Client: What is the target?

Consultant: A STAS/SEC14 domain-containing protein from Hymenobacter, possibly just one domain of it. The site is the helical stretch spanning the target's L102 to R113, with nearby loops carrying R35, T68, D71 and R101.

Client: The target sequence is: MSSAPEVVSYENEAGSLYSLPAGYLHLVWQTGPPRPEKAMREVFEQALQLLQQTGYPRLLTDHRQLTTYGDDVVGWLLADWLPRVVPTRLLQRVALMGSSRLTVRLQADYLFREAGARYGLQSRCFGTGNMPEALTWLLSPP

The starting minibinder, 66 residues long, is: MRRAEEVKKLSREEKKELAKEIIEKYGYGIPEEIERDVGMSLQEILDLFFEFEDELEEFEEELERR

A model of the two together, with the target as the first chain:
């Protein structure tokens, strides 16, 4: 039992964001309304605030229920959100649980390849059933 | 790169069928394997997926029910 699940920091129709005492943020995407781009961006804005408030630079993002990122969200993350959190060292490591949808997995791979190339973000993708492995890697020493 | 130039010449319907083939064949594949076997860069594949986003979402839902 590794988490204190009662600490929901933000939630909307696109997903839920948690701060965990082990020293990481947990973002769970869920199937939402069609075209959830605005709601997804709001979750990321709240995640930025939480990175600042906690000082925890590690994020677990769970894509297992995510059906689309949408081109607008990927572009926005690369152009606006990531430049605010990675060069500033607010966010240093991301583990992601992969979606069952190939389209989402490839969007995420493109996003995190570019985040690594542009900003130096460390990331790794894990299969649907490999949450313990993802947490072990995410929480491992630098 | 053998498919990227051929894709530009495909009709809209042929592009949609190519996107479905990629999803069906590589549903559990990794990006590097997919790029190599398809002959398209990840960005080119994603441009194709975006063009048919609504249709492919329905297709993936159908595949999940199989």
């Amino acid at each position: 039992m590794s988490s204190a699940p009662e600490v929901v920091s933000y939630e909307n129709e696109a997903g839920s964001l948690y701060s965990l005492p082990a020293g990481y943020l947990h973002l769970v995407w869920q199937t939402g309304p069609p075209r959830p781009e605005k709601a997804m961006r709001e979750v990321f804005e709240q995640a930025l605030q939480l990175l600042q408030q906690t000082g925890y630079p590690r994020l677990l993002t769970d894509h297992r229920q995510l059906t689309t990122y949408g081109d607008d969200v990927v572009g926005w993350l690369l152009a606006d959100w990531l430049p605010r959190v990675v060069p500033t060292r607010l966010l240093q490591r991301v583990a992601l649980m992969g979606s069952s949808r190939l389209t989402v997995r490839l969007q995420a791979d493109y996003l995190f390849r570019e985040a690594g190339a542009r900003y130096g973000l460390q990331s790794r993708c894990f299969g649907t059933g490999n949450m313990p492995e993802a947490l072990t890697w995410l929480l491992s020493p630098p | 790169m053998r498919r990227a130039e051929e894709v530009k010449k495909l009709s809209r319907e042929e592009k949609k069928e190519l996107a479905k083939e990629i999803i069906e064949k590589y549903g559990y594949g990794i990006p590097e394997e997919i790029e190599r076997d398809v002959g398209m860069s990840l960005q080119e594949i994603l441009d194709l997926f975006f063009e048919f986003e609504d249709e492919l979402e329905e297709f993936e839902e159908e595949l999940e029910r199989r």

Consultant: Every structure and binding effect here is computed, not measured. Each design is compared with the baseline, the best so far. Swaps always refer to binder positions.

Client: In binder helix 3, E32 forms a salt bridge with target R113, and I34 rests against target L102 and L106. Is E32T+I34S favourable?

Consultant: No, it is predicted to be strongly unfavourable, and no reliable bound arrangement emerges. Losing a charge pair and a hydrophobic contact could each matter.

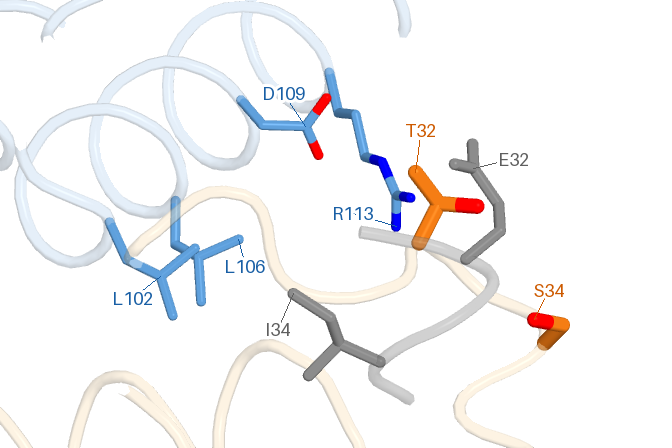
E32T+I34S overlaid on the baseline pose near target L102, L106 and R113, with old side chains gray, new ones orange and target residues blue. These views use one predicted model apiece and draw its polar contacts as dashes; a bond that most other predictions lack is treated as absent in the text.

Client: In helix 4, F50 lies against target D71, while E57 grazes target T67 and R101. Does F50Y+E57V gain or lose affinity?

Consultant: It gains a great deal of predicted affinity and becomes the baseline. Y50 extends the contact to target G70 and Q107, while V57 still only grazes the same neighbours. Tyrosine's hydroxyl may suit this polar patch, but either swap could be responsible.

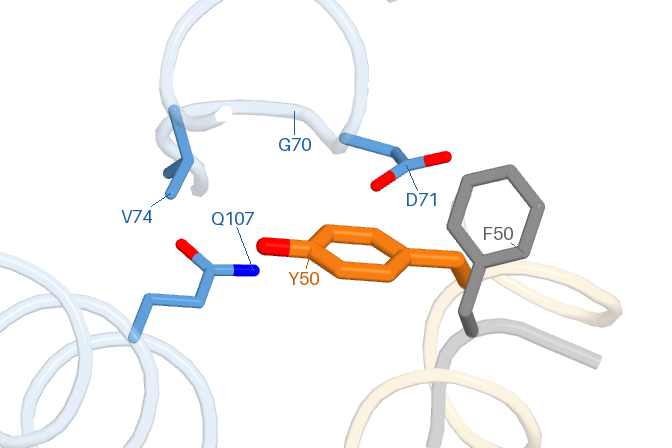
F50Y beside target G70, D71, V74 and Q107.

Client: Also in helix 4, F49 covers target T103 and L106, and E53 pairs with target R35 and hydrogen-bonds to T68. Would F49Y+E53K beat the baseline?

Consultant: Probably not; it is predicted to fall far short, with no dependable pose. Lysine may repel target R35, or the added hydroxyl may sit badly against L106.

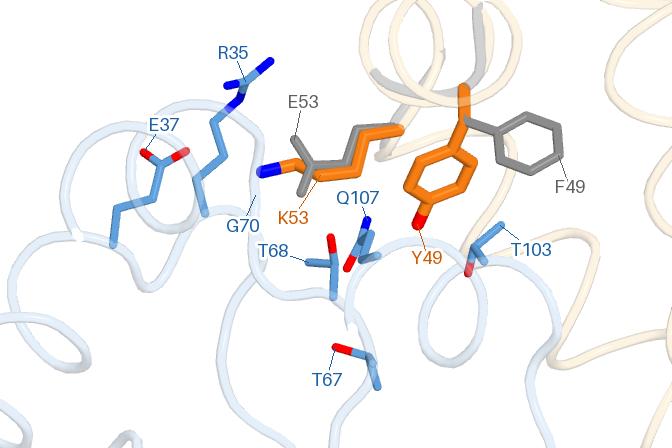
F49Y+E53K overlaid on the baseline pose near target R35, T68 and T103.

Client: I45, in the same helix, brushes target L106, and Y50 contacts target G70, D71 and Q107. Would I45F+Y50D be a step backward?

Consultant: Yes, modelled binding worsens sharply, and the binder's placement becomes uncertain. Aspartate removes the ring and puts a negative charge near target D71, though crowding by phenylalanine is also possible.

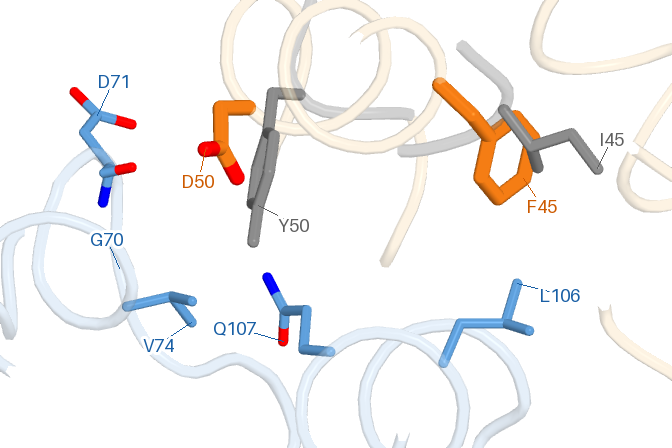
I45F+Y50D near target D71, L106 and Q107.

Client: The binder's E35, in helix 3, only just reaches target R113 in this baseline. After E35R, does binding go down?

Consultant: Yes, predicted binding goes far down, with no convincing complex. Even with little direct contact, turning an acid into a base near target R113 probably replaces attraction with repulsion.

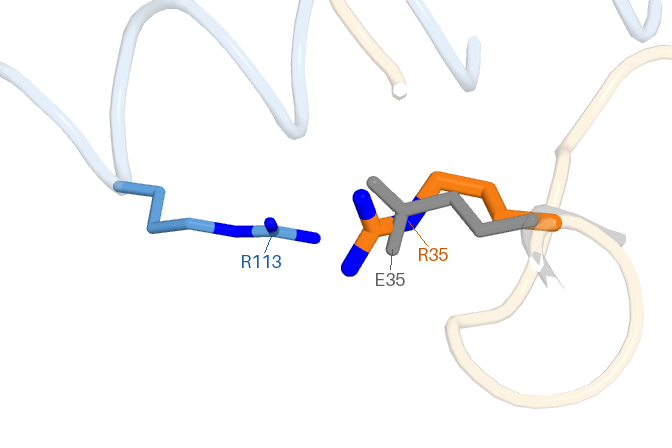
E35R overlaid on the baseline pose beside target R113.

Client: I34 now leans on target L102, and E53 still engages target R35 and T68. Is I34W+E53D bad news?

Consultant: Yes, expected binding suffers badly, and no clear docking is found. Tryptophan may be too bulky, or aspartate too short to keep glutamate's contacts.

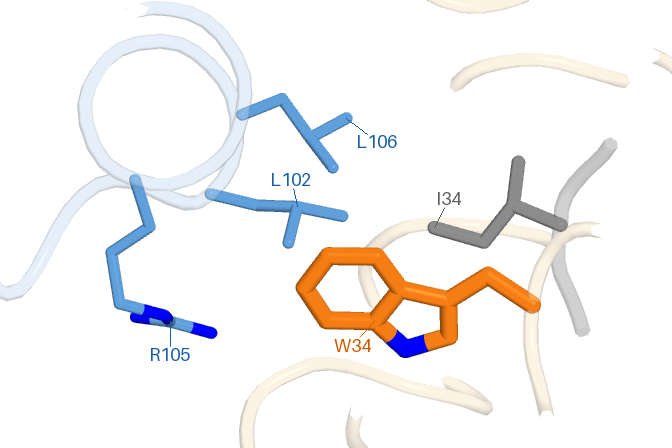
I34W near target L102, R105 and L106.

Client: Y26, in helix 2, skims target L102 and R105, while F49 sits on target T103 and L106. Is Y26W+F49G favourable?

Consultant: No, it is computed to be very unfavourable, without a trustworthy pose. Glycine removes a large hydrophobic side chain and tends to destabilize helices, though tryptophan may contribute too.

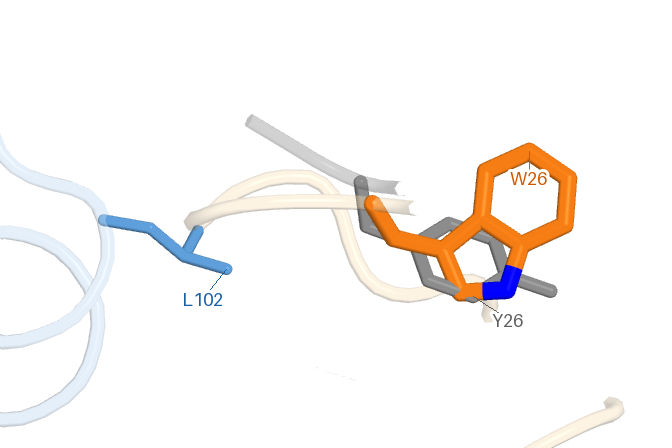
Y26W overlaid on the baseline pose near target L102.

Client: L46, in helix 4, nestles among target L106, Q107 and Y110. Does L46Y gain or lose affinity?

Consultant: It loses much of its predicted affinity. Y46 hydrogen-bonds to target D71 and keeps Q107, but leaves L106 and Y110. The binder's P31 and L42 also lose target L106, and I23 loses T103, although G29 gains a backbone bond to R105 and F49 reaches L102. The larger ring seems to shift the binder off the hydrophobic patch, which the new bonds cannot repay.

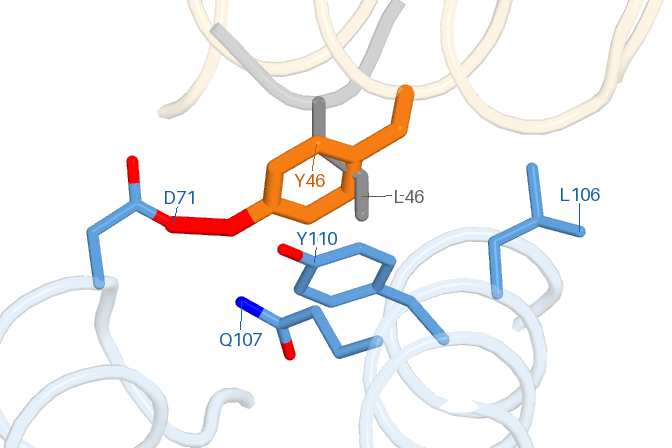
L46Y among target D71, L106, Q107 and Y110.

Client: Q43, in helix 4, touches and hydrogen-bonds to target Y110, and F49 covers target T103 and L106. Would Q43L+F49Y beat the baseline?

Consultant: Probably not; the prediction puts it far behind, with no settled binding mode. Leucine cannot make that hydrogen bond. Both designs containing F49Y fare badly, which casts suspicion on the hydroxyl without isolating it.

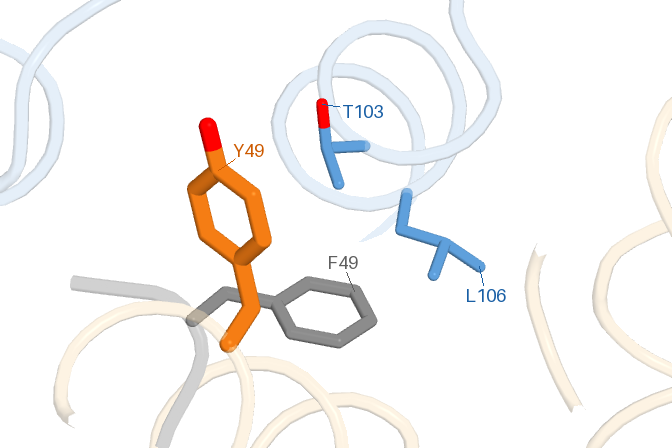
F49Y beside target T103 and L106.

Client: Would E53L be a step backward, given E53's salt bridge with target R35 and hydrogen bond to T68?

Consultant: No, it is a predicted step forward and becomes the baseline. L53 settles against target G70 and D71, and Y50 gains a hydrogen bond to Q107 while leaving G70. The binder's I23 and E60 lose their packing against target T103. Leucine probably covers this loop well enough to outweigh the lost polar bonds, and it removes a negative charge near D71.

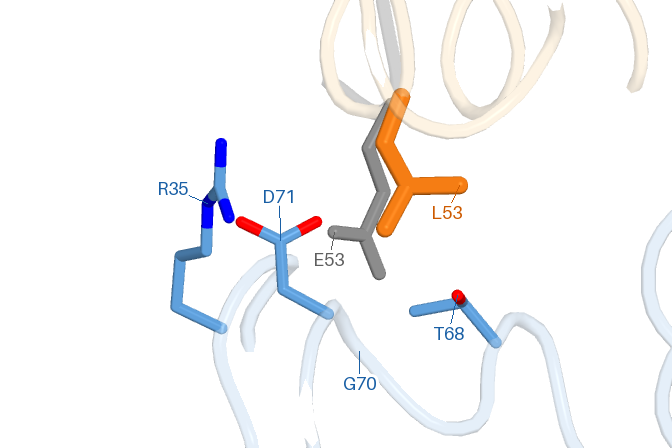
E53L near target R35, T68, G70 and D71.

Client: L53 now lies on target G70 and D71, and V57 on target T68. After L53E+V57E, does binding go down?

Consultant: Yes, computed binding drops steeply. E53 regains the hydrogen bond to target T68 but not the salt bridge, E57 makes only glancing contacts, and E60 packs against T103 again. These loops appear to prefer nonpolar cover to two acids.

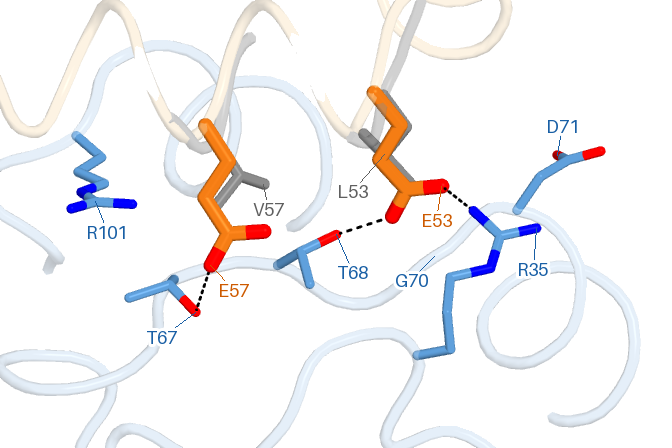
L53E+V57E near target T68, G70, D71 and R101.

Client: L46 contacts target L106, Q107 and Y110, and E61, far along helix 4, brushes target R101. Is L46T+E61K bad news?

Consultant: Yes, predicted binding suffers heavily, and the pose is unreliable. Threonine may underfill leucine's space, while lysine brings positive charge toward an arginine.

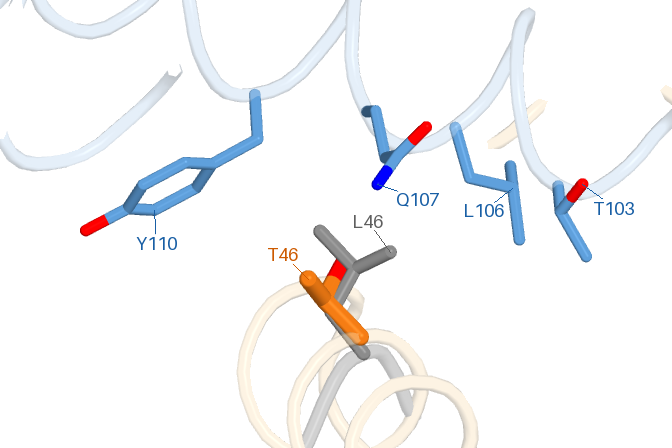
L46T overlaid on the baseline pose near target L106, Q107 and Y110.

Client: P31, in helix 3, rests on target L106 and D109, and E61 has that light contact with target R101. Is P31H+E61D favourable?

Consultant: Yes, it is predicted to be favourable and becomes the baseline. H31 touches and hydrogen-bonds to target D109, and D61 forms a salt bridge with R101. V57's backbone also bonds to target R101, while E60 loses a bond to the backbone of T103. Both new side chains find a suitable polar partner, so neither gets sole credit.

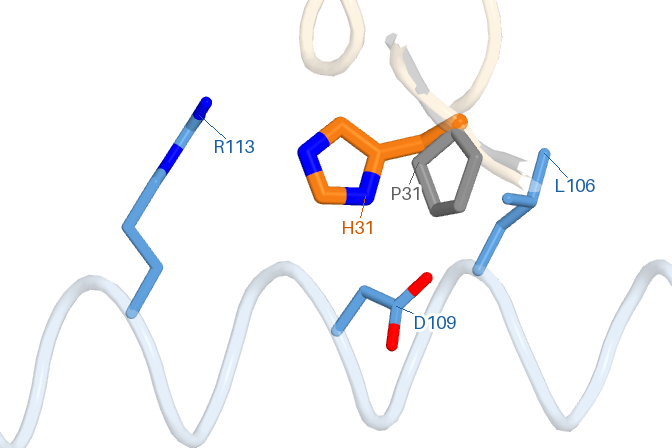
P31H near target L106, D109 and R113.

Client: I22, in helix 2, hardly reaches target L102. Does I22L gain or lose affinity?

Consultant: The model has it losing a great deal. L22 makes no lasting target contact, and F49 picks up target L102. These contacts don't explain so large a loss; the binder's own packing may be disturbed.

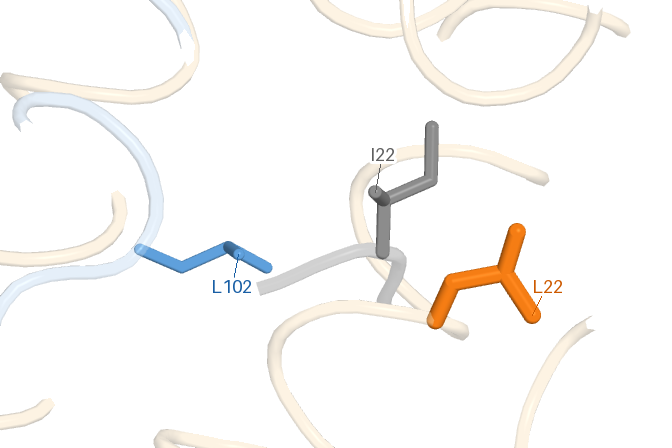
I22L near target L102.

Client: V57's backbone bonds to target R101. E60, also in helix 4, lies against R101 and hydrogen-bonds to target T103 and the L102 backbone. Would V57Q+E60Q beat the baseline?

Consultant: Probably not; it is expected to fall far short, with no credible docking. A neutral amide may accept those bonds less well than glutamate, and losing valine could also cost something.

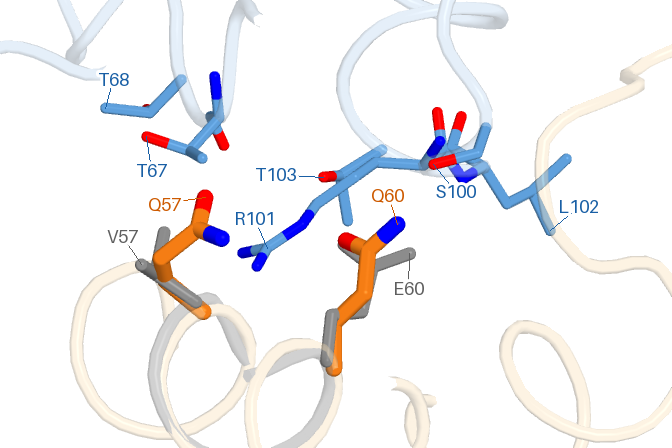
V57Q+E60Q overlaid on the baseline pose near target R101, L102 and T103.

Client: L42, early in helix 4, fits among target L106, D109, Y110 and R113. Would L42Y be a step backward?

Consultant: Yes, predicted binding worsens greatly, and the complex is poorly defined. Tyrosine is probably too large for the space leucine fills.

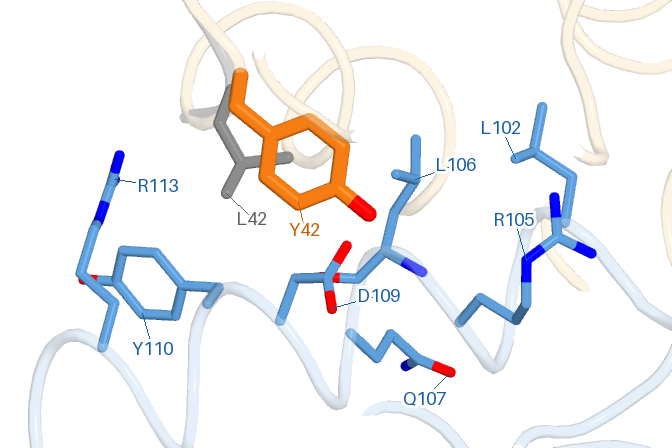
L42Y overlaid on the baseline pose among target L106, D109, Y110 and R113.

Client: I34 touches target L102, while E64, late in helix 4, hydrogen-bonds to target S100 and pairs with R101. After I34Q+E64Q, does binding go down?

Consultant: Yes, modelled binding falls a long way, leaving no firm pose. One swap makes a hydrophobic contact polar and the other removes a charge pair; either could explain it.

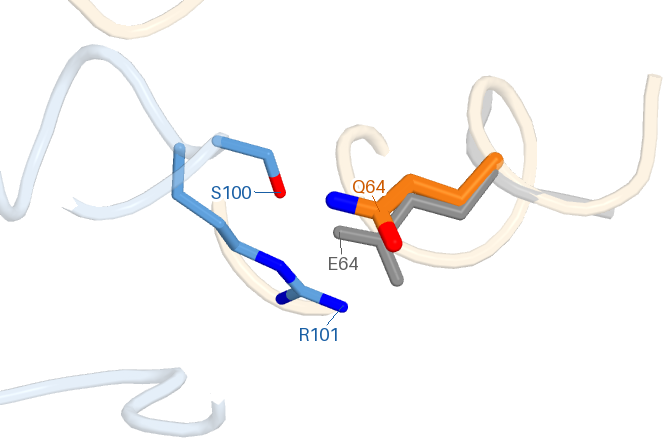
E64Q overlaid on the baseline pose beside target S100 and R101.

Client: L42 sits among target L106, D109, Y110 and R113, and Y50 touches target D71 and bonds to Q107. Is L42Y+Y50F bad news?

Consultant: Yes, predicted binding suffers severely. Y42 hydrogen-bonds to target D109 and touches R113, but leaves L106 and Y110. F50 lies against target Q107 and Y110 without a hydrogen bond. H31 loses target D109 and Q43 its packing on Y110, while F49 gains L102. Tyrosine seems to displace its neighbours, and since L42Y fares badly alone, the cost of Y50F is unclear.

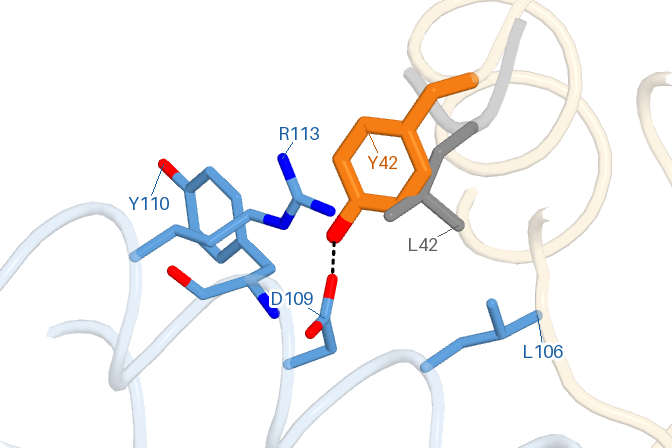
L42Y near target L106, D109, Y110 and R113, with the old binder laid onto the new pose.

Client: Which design is best overall?

Consultant: The one carrying P31H+F50Y+E53L+E57V+E61D. It is predicted to bind far better than the start, with a confidently modelled interface.

Its sequence is: MRRAEEVKKLSREEKKELAKEIIEKYGYGIHEEIERDVGMSLQEILDLFYEFLDELVEFEDELERR

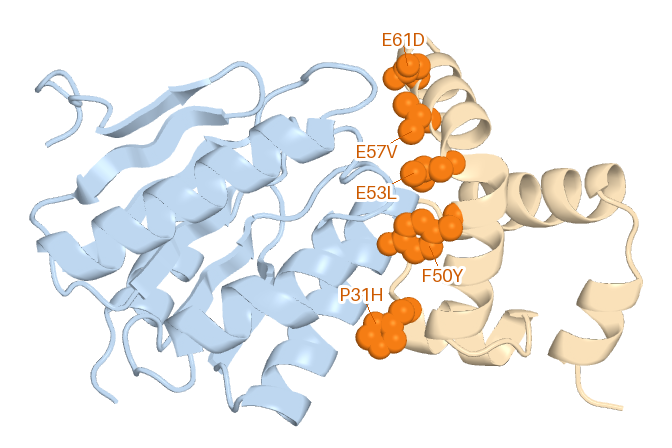
The whole final complex, with the target pale blue, the binder pale orange and side chains that differ from the start as orange spheres.

Client: What does this target want from a binder?

Consultant: The predictions favor a closely fitted hydrophobic centre: the binder's L42, L46 and F49 around target L106, and I34 against target L102. Beside it, they favor tyrosine at 50 to bond with target Q107, leucine at 53 over target G70 and D71, and valine at 57.

Around the rim, they favor matched polar partners: H31 for target D109, Q43 for target Y110, D54 for target R35, and acids at 60, 61 and 64 for the target's S100 to T103. Many of these preferences rest on paired swaps or contacts alone, so they are less certain.

The clearest changes to avoid, each predicted to be costly on its own, are tyrosine at binder position 42 or 46, arginine at 35 and leucine at 22. Here an extra hydrogen bond appears not to make up for a disturbed hydrophobic fit.